# Side-chain swaps in a nanobody against PilG

A phenylalanine on a helix marks this site on the twitching motility protein PilG, and several side chains of the starting nanobody gather around it.

Target: MRLQRICLVDDARAMQTLANRVLVQQLGKELVVASNGFEALDVINTTEPDACFIDVDMPELNGLQLVSIIRANPKFEKMPIAMLSSAASIFDHQKGLIAGADRYLTKPFSKDSIEAALKEMEAMYE

Starting nanobody: DVQLQESGGGSVQAGGSLTLSCTASGLNVGNLIIGWYRQAPGKERELIATITPDGTANYKDSVQGRFIITRDNTGDNTKSTVTLQMNRLKPEDTAVYYCNTIDIRTLQSTWGQGTRVTVSS

Co-folded model of the target and the binder:
């Protein structure tokens, strides 16, 4: 299954710009963006993305809380989720997997890391 | 469907306090995440505080330590009253404040009508 609509949940403009360059301009994907976890719930519900990249470190509703909520909804039970985190926290990696994320990426991201994650997520849900 | 009733607000001098209330009514309000947004004149609406079903509160840095969000649900989970206690108010806190709910099971979103807060120097 090819993933076409990709949701990014991250408030960093640099990450949003990178995701647009790689996913939209280079890979021809559709990108939908949410700047906090609370907004993300509405964006995910209304746009029904094929996959999400979710920042862990959001203050108003953090990424682990968001993933846990998404996974409780049967509609998105199987939707691929990659967590985005700073390099410092292996503990957040384990919590992300317990919360229901499929993958974990370390910031700062490269084009290659985003592409690799997308291909792995596509392979998981064939 | 969730129905919202907001109350509180008004005018206060800098350094003062105000309390906003948001009462959500429905069949199972125990599934709601409830958040407060505000919109200052000429600015975009910003999320400033949330409270999860288990009572975990989170705050934007600009209000951390001054604002306190709490919730109290009726025992039958048909009403949830969320309170935003706003202390040490500054003129920069002048805005229309909105309560927003999201049901974690359905992802249905409901918005309040907005409550005006004016903080004079």

Every structure and binding verdict here comes from computation, not experiment. Each variant is built on and compared with the working design, the best so far. Swapped residues belong to the binder, and the residues they touch to the target. Numbering is sequential along each chain, not an antibody scheme.

## Glutamate in place of Thr52, glutamine in place of Leu107

Thr52 in CDR2 grazes Leu61 and Gln65, while Leu107 in CDR3 rests against Leu41, Asn45 and Phe76. The predicted effect is a large impairment. No reliable complex emerges. Polar glutamine may suit that greasy patch poorly, but either swap could be responsible.

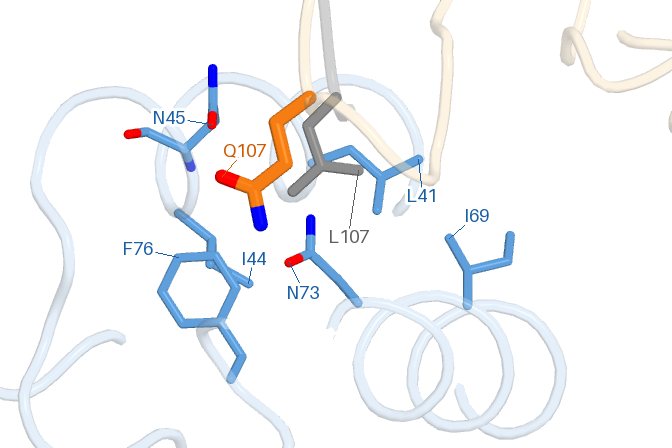
Glutamine (orange) in place of Leu107 (gray), overlaid on the earlier pose beside target Leu41, Asn45 and Phe76 (blue). Each close-up shows one of several predicted models, with close polar atoms joined by dashes; the text follows the consensus of the predictions, so the two can differ.

## Histidine in place of Asn58

Asn58 in CDR2 lies against Glu60. The computed verdict on histidine is greatly reduced binding. The binder cannot be placed with confidence; perhaps the ring is too bulky here.

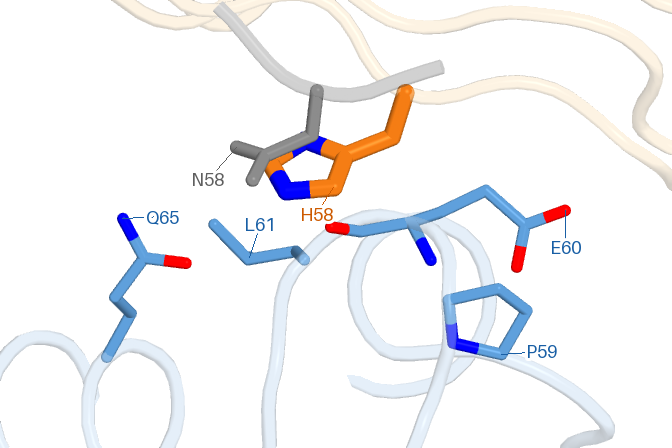
Histidine in place of Asn58, near target Glu60 and Gln65.

## Leucine in place of Ile102

Ile102 in CDR3 touches Leu41 and the central phenylalanine, Phe38. The leucine variant is dropped, with far weaker predicted binding. Its pose is uncertain. The two side chains are equal in size, so shape presumably matters.

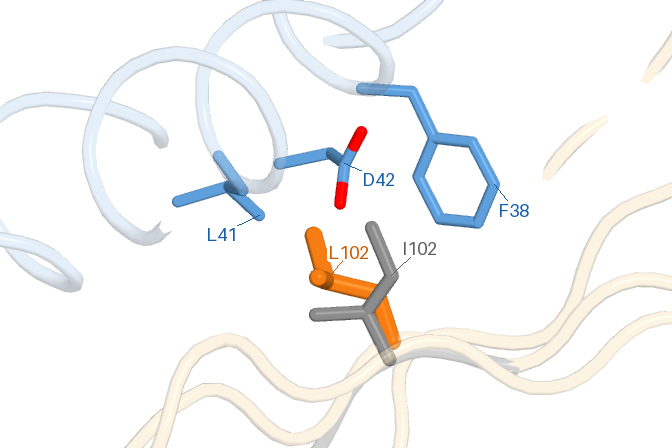
Leucine in place of Ile102, overlaid on the earlier pose beside target Phe38, Leu41 and Asp42.

## Valine in place of Asn100

Asn100 in CDR3 also meets Phe38. With valine, computed affinity rises far above the working design's, and the swap is kept. Valine retains that contact, plausibly offering the ring a less polar surface. Binder Asn58 gains a hydrogen bond to Gln65, while binder Thr50 loses its packing against Glu60.

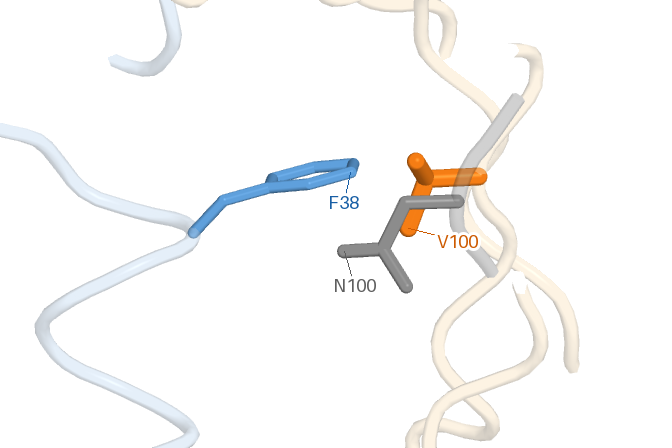
Valine in place of Asn100, beside target Phe38.

## Leucine in place of Ile102, alongside Val100

Ile102 still contacts Phe38 and Leu41. Leucine is predicted to underperform the working design. It reaches both residues, but binder Tyr37 trades its Phe38 contact for a hydrogen bond to Asn36, suggesting that different branching disturbs nearby packing.

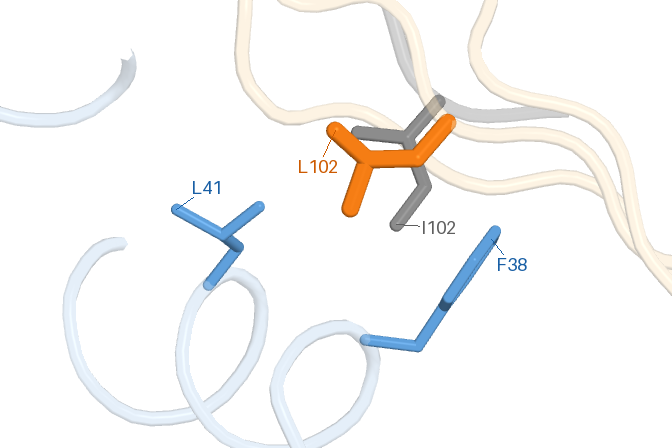
Leucine in place of Ile102, beside target Phe38 and Leu41.

## Arginine in place of Thr50, histidine in place of Thr56

In CDR2, Thr50 touches Phe38 and hydrogen-bonds to the backbone of Glu60, while Thr56 brushes Gln65. Severe impairment is the expected result. No trustworthy pose is found. Arginine may crowd the center of the interface, though its effect is not isolated.

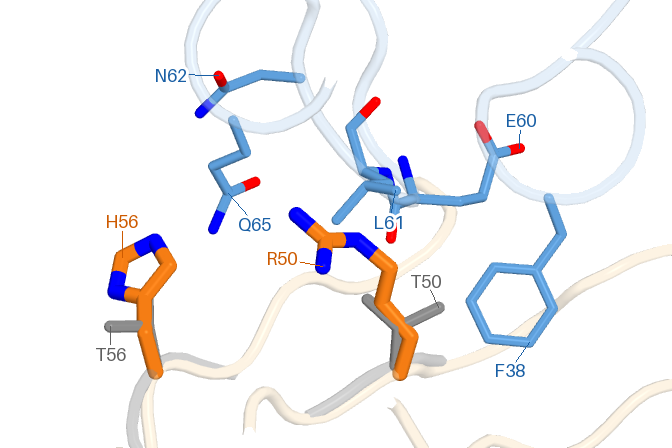
Arginine and histidine in place of Thr50 and Thr56, overlaid on the earlier pose near target Phe38, Glu60 and Gln65.

## Methionine in place of Ile33

Ile33 in CDR1 leans on Phe38 and Ile69. The modelled verdict on methionine is reduced binding. It keeps both contacts and adds Leu61, so the contacts alone do not explain the loss.

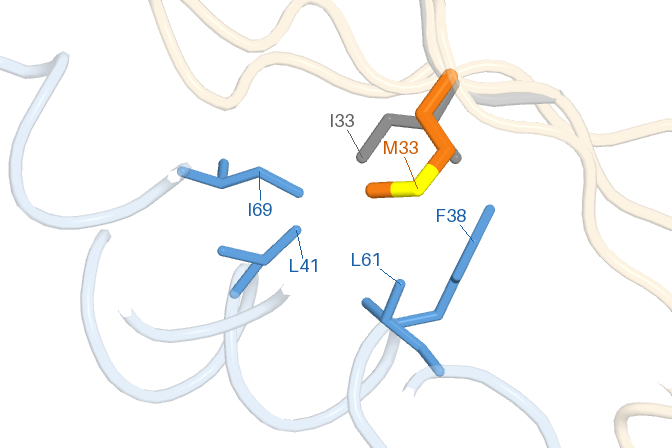
Methionine in place of Ile33, near target Phe38, Leu61 and Ile69.

## Glutamine in place of Asn58, asparagine in place of Thr106

Asn58 touches Glu60 and hydrogen-bonds to Gln65; Thr106 in CDR3 skims Asn45. This variant is predicted to bind worse and is dropped. Gln58 keeps those contacts and adds hydrogen bonds to Asn62, while Asn106 skims Asn45 and Asn73. The extra bonds may not repay the cost of displacing water.

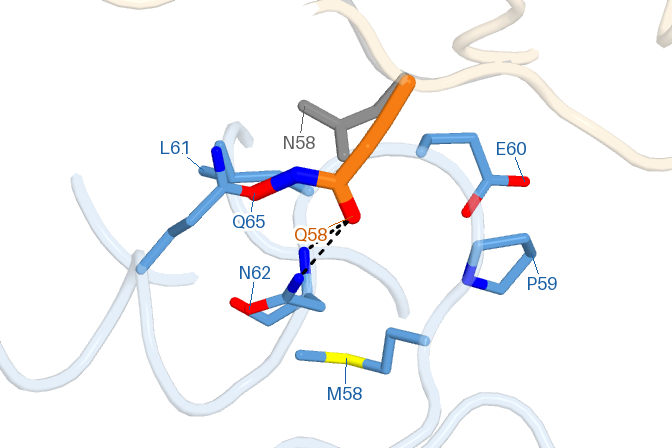
Glutamine in place of Asn58, near target Glu60, Asn62 and Gln65.

## Lysine in place of Ile102, phenylalanine in place of Leu107

Ile102 sits against Phe38 and Leu41, and Leu107 against Asn45 and Phe76. Computed affinity improves, and both swaps carry forward. Lys102 preserves the packing, adding a salt bridge to Asp42 and a hydrogen bond to the Phe38 backbone. Phe107 extends its position's contacts to Leu41, Ile69 and Asn73, although binder Tyr37 leaves Phe38. Charge pairing and broader packing could both contribute.

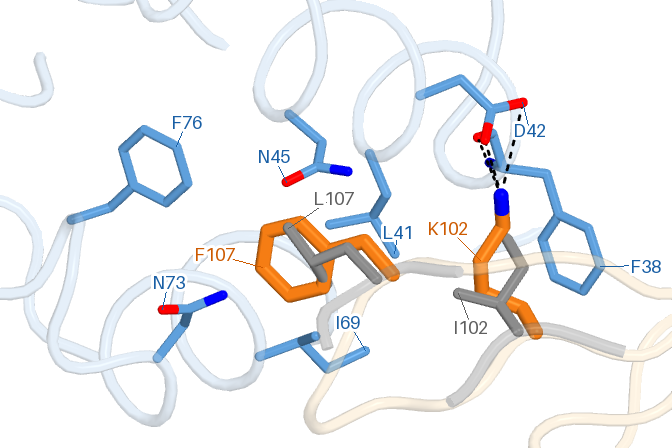
Lysine and phenylalanine in place of Ile102 and Leu107, near target Phe38, Asp42 and Phe76.

## Leucine in place of Lys102

Lys102 engages Phe38, Leu41 and Asp42. In the model, leucine falls short of the working design. Packing survives, but the salt bridge and backbone hydrogen bond vanish, suggesting that lysine's charged tip matters.

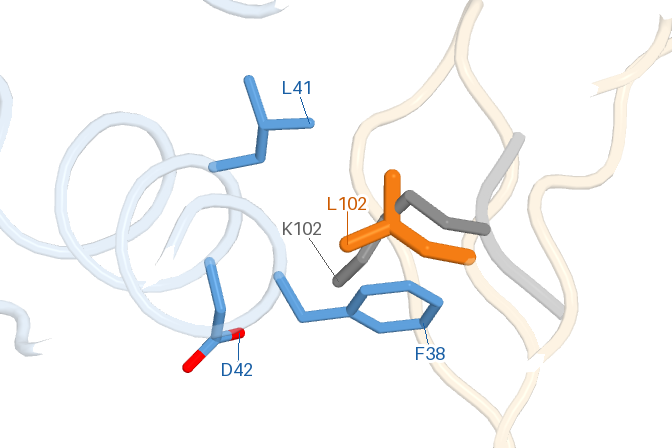
Leucine in place of Lys102, near target Phe38, Leu41 and Asp42.

## Threonine in place of Ser109

Ser109 in CDR3 only just reaches Asp42. Threonine is a probable wash in the prediction, so serine stays. Thr109 hydrogen-bonds to Asp42, which perhaps adds little when binder Lys102 already pairs with it.

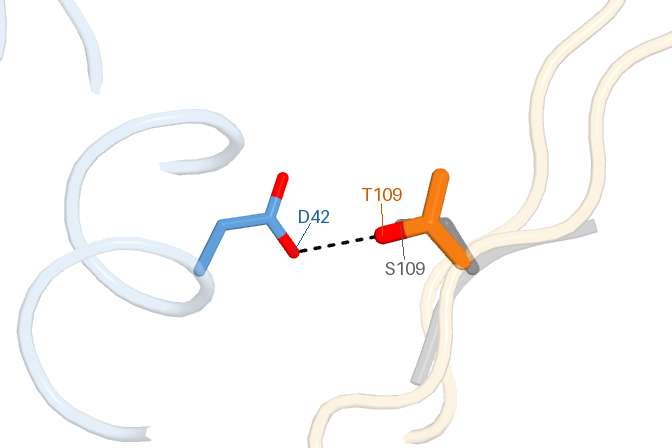
Threonine in place of Ser109, beside target Asp42.

## Valine in place of Ile33

Ile33 now contacts Phe38 and Leu61. The computed verdict on valine is improved binding, and it is adopted. Val33 keeps the Phe38 contact. Elsewhere on the binder, Tyr37 regains Phe38, Ile104 reaches Ala72 and Phe107 reaches Ile44, though Lys102 loses its backbone hydrogen bond. A shorter side chain may let its neighbors settle closer, which also fits the methionine result.

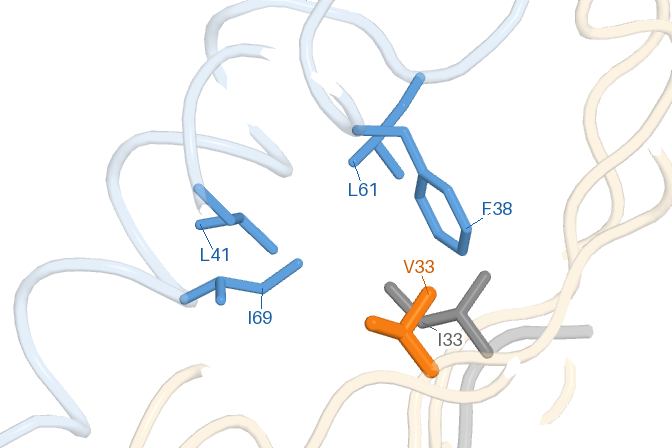
Valine in place of Ile33, near target Phe38, Leu61 and Ile69.

## Isoleucine in place of Thr56, asparagine in place of Val100

Thr56 grazes Gln65, and Val100 touches Phe38. The pair is predicted to outperform the working design, and both are kept. Their own contacts are unchanged, but binder Tyr37 gains packing and a hydrogen bond with Glu39. Binder Lys102 now also presses against Asp42, while binder Ser109 loses a hydrogen bond to it. Valine's earlier advantage may depend on context, or Ile56 may outweigh its loss.

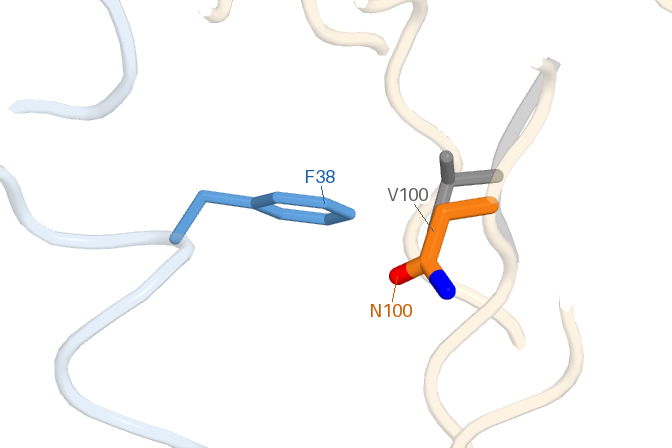
Asparagine in place of Val100, beside target Phe38.

## Glutamine in place of Lys102

Lys102 lies along Phe38 and Leu41 and pairs with Asp42. Glutamine brings a large predicted impairment. No dependable pose remains, plausibly because a neutral amide cannot replace the salt bridge.

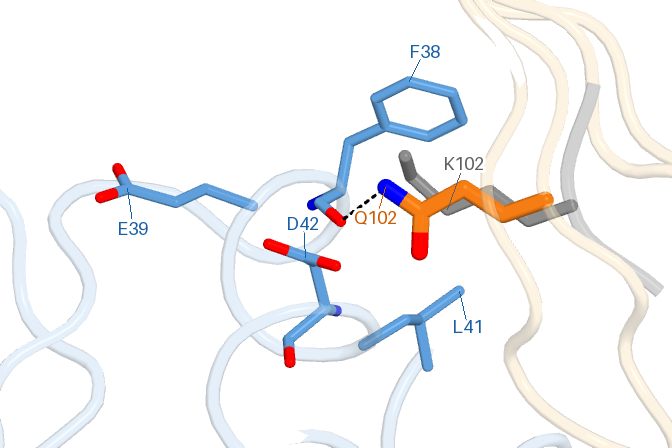
Glutamine in place of Lys102, near target Phe38, Glu39 and Asp42.

## Valine in place of Lys102

Lys102 starts with the same three partners. The modelled verdict on valine is sharply reduced binding. It touches Phe38 and Leu41 but not Asp42, while binder Tyr37 loses Glu39 and binder Ile104 loses Ala72. Hydrophobic contact again seems a poor substitute for charge pairing.

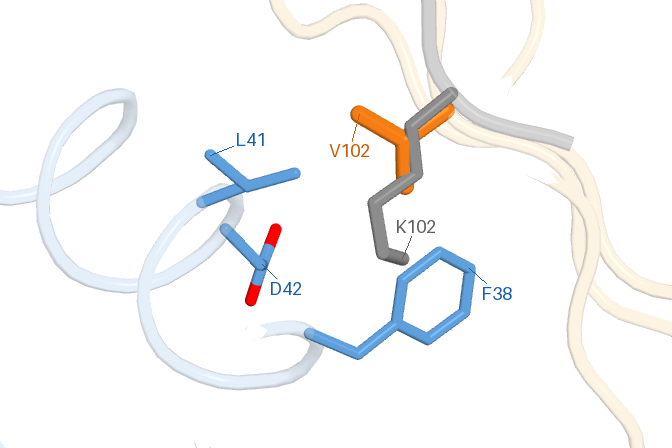
Valine in place of Lys102, near target Phe38, Leu41 and Asp42.

## Serine in place of Thr52, asparagine in place of Thr106

Thr52 lightly touches Leu61 and Gln65, as Thr106 does Asn45 and Asn73. The variant is expected to bind worse and is set aside. Ser52 grazes only Gln65, and Asn106 keeps both light contacts. On the binder, Asn58 gains Leu61, but Ile104 loses Ala72 and Arg105 loses its backbone hydrogen bond to Asn73. Either threonine may help position the loops.

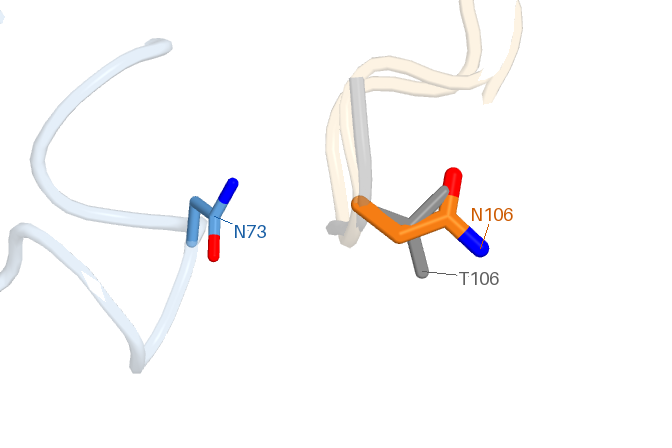
Asparagine in place of Thr106, beside target Asn73.

## Aspartate in place of Gly35, leucine in place of Thr50

Gly35 in CDR1 just reaches Phe38; Thr50 touches that residue and bonds to the Glu60 backbone. Computed affinity declines steeply. No convincing complex is found. Both swaps add bulk near Phe38, and leucine lacks threonine's hydroxyl, so either could be responsible.

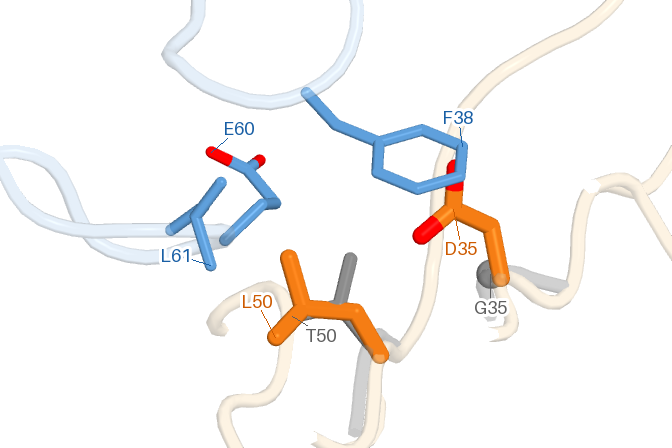
Aspartate and leucine in place of Gly35 and Thr50, overlaid on the earlier pose near target Phe38, Glu60 and Leu61.

## The final design

The best design carries Val33, Ile56, Lys102 and Phe107, with Asn100 restored. Its interface is confidently modelled, and its predicted binding is far better than the starting nanobody's.

Final nanobody: DVQLQESGGGSVQAGGSLTLSCTASGLNVGNLVIGWYRQAPGKERELIATITPDGIANYKDSVQGRFIITRDNTGDNTKSTVTLQMNRLKPEDTAVYYCNTKDIRTFQSTWGQGTRVTVSS

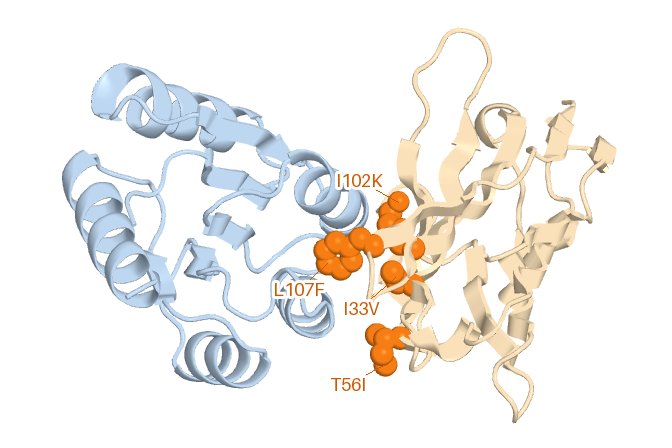
The final complex, with PilG pale blue, the binder pale orange and side chains that differ from the start as orange spheres.

## What PilG wants from a binder

The predictions favor surrounding target Phe38 with compact side chains, the binder's Val33, Thr50 and Asn100, supported by framework Tyr37 and Leu47. Valine also serves at position 100. At binder position 102 they favor lysine, whose stem lies along Phe38 and Leu41 while its tip pairs with Asp42.

Binder Phe107 covers the patch around target Leu41, Ile44 and Phe76, though it is never tested alone. Hydrogen bonds complete the modelled interface, running from binder Tyr37 to Glu39, Thr50 to the Glu60 backbone, Asn58 to Gln65, and the Arg105 backbone to Asn73.

The predictions disfavor removing the charge at binder position 102 and enlarging positions 33 or 58. Less certainly, since these swaps come in pairs, they also argue against bulk at 35 or 50, a polar residue at 107, and replacing the threonines at 52 or 106.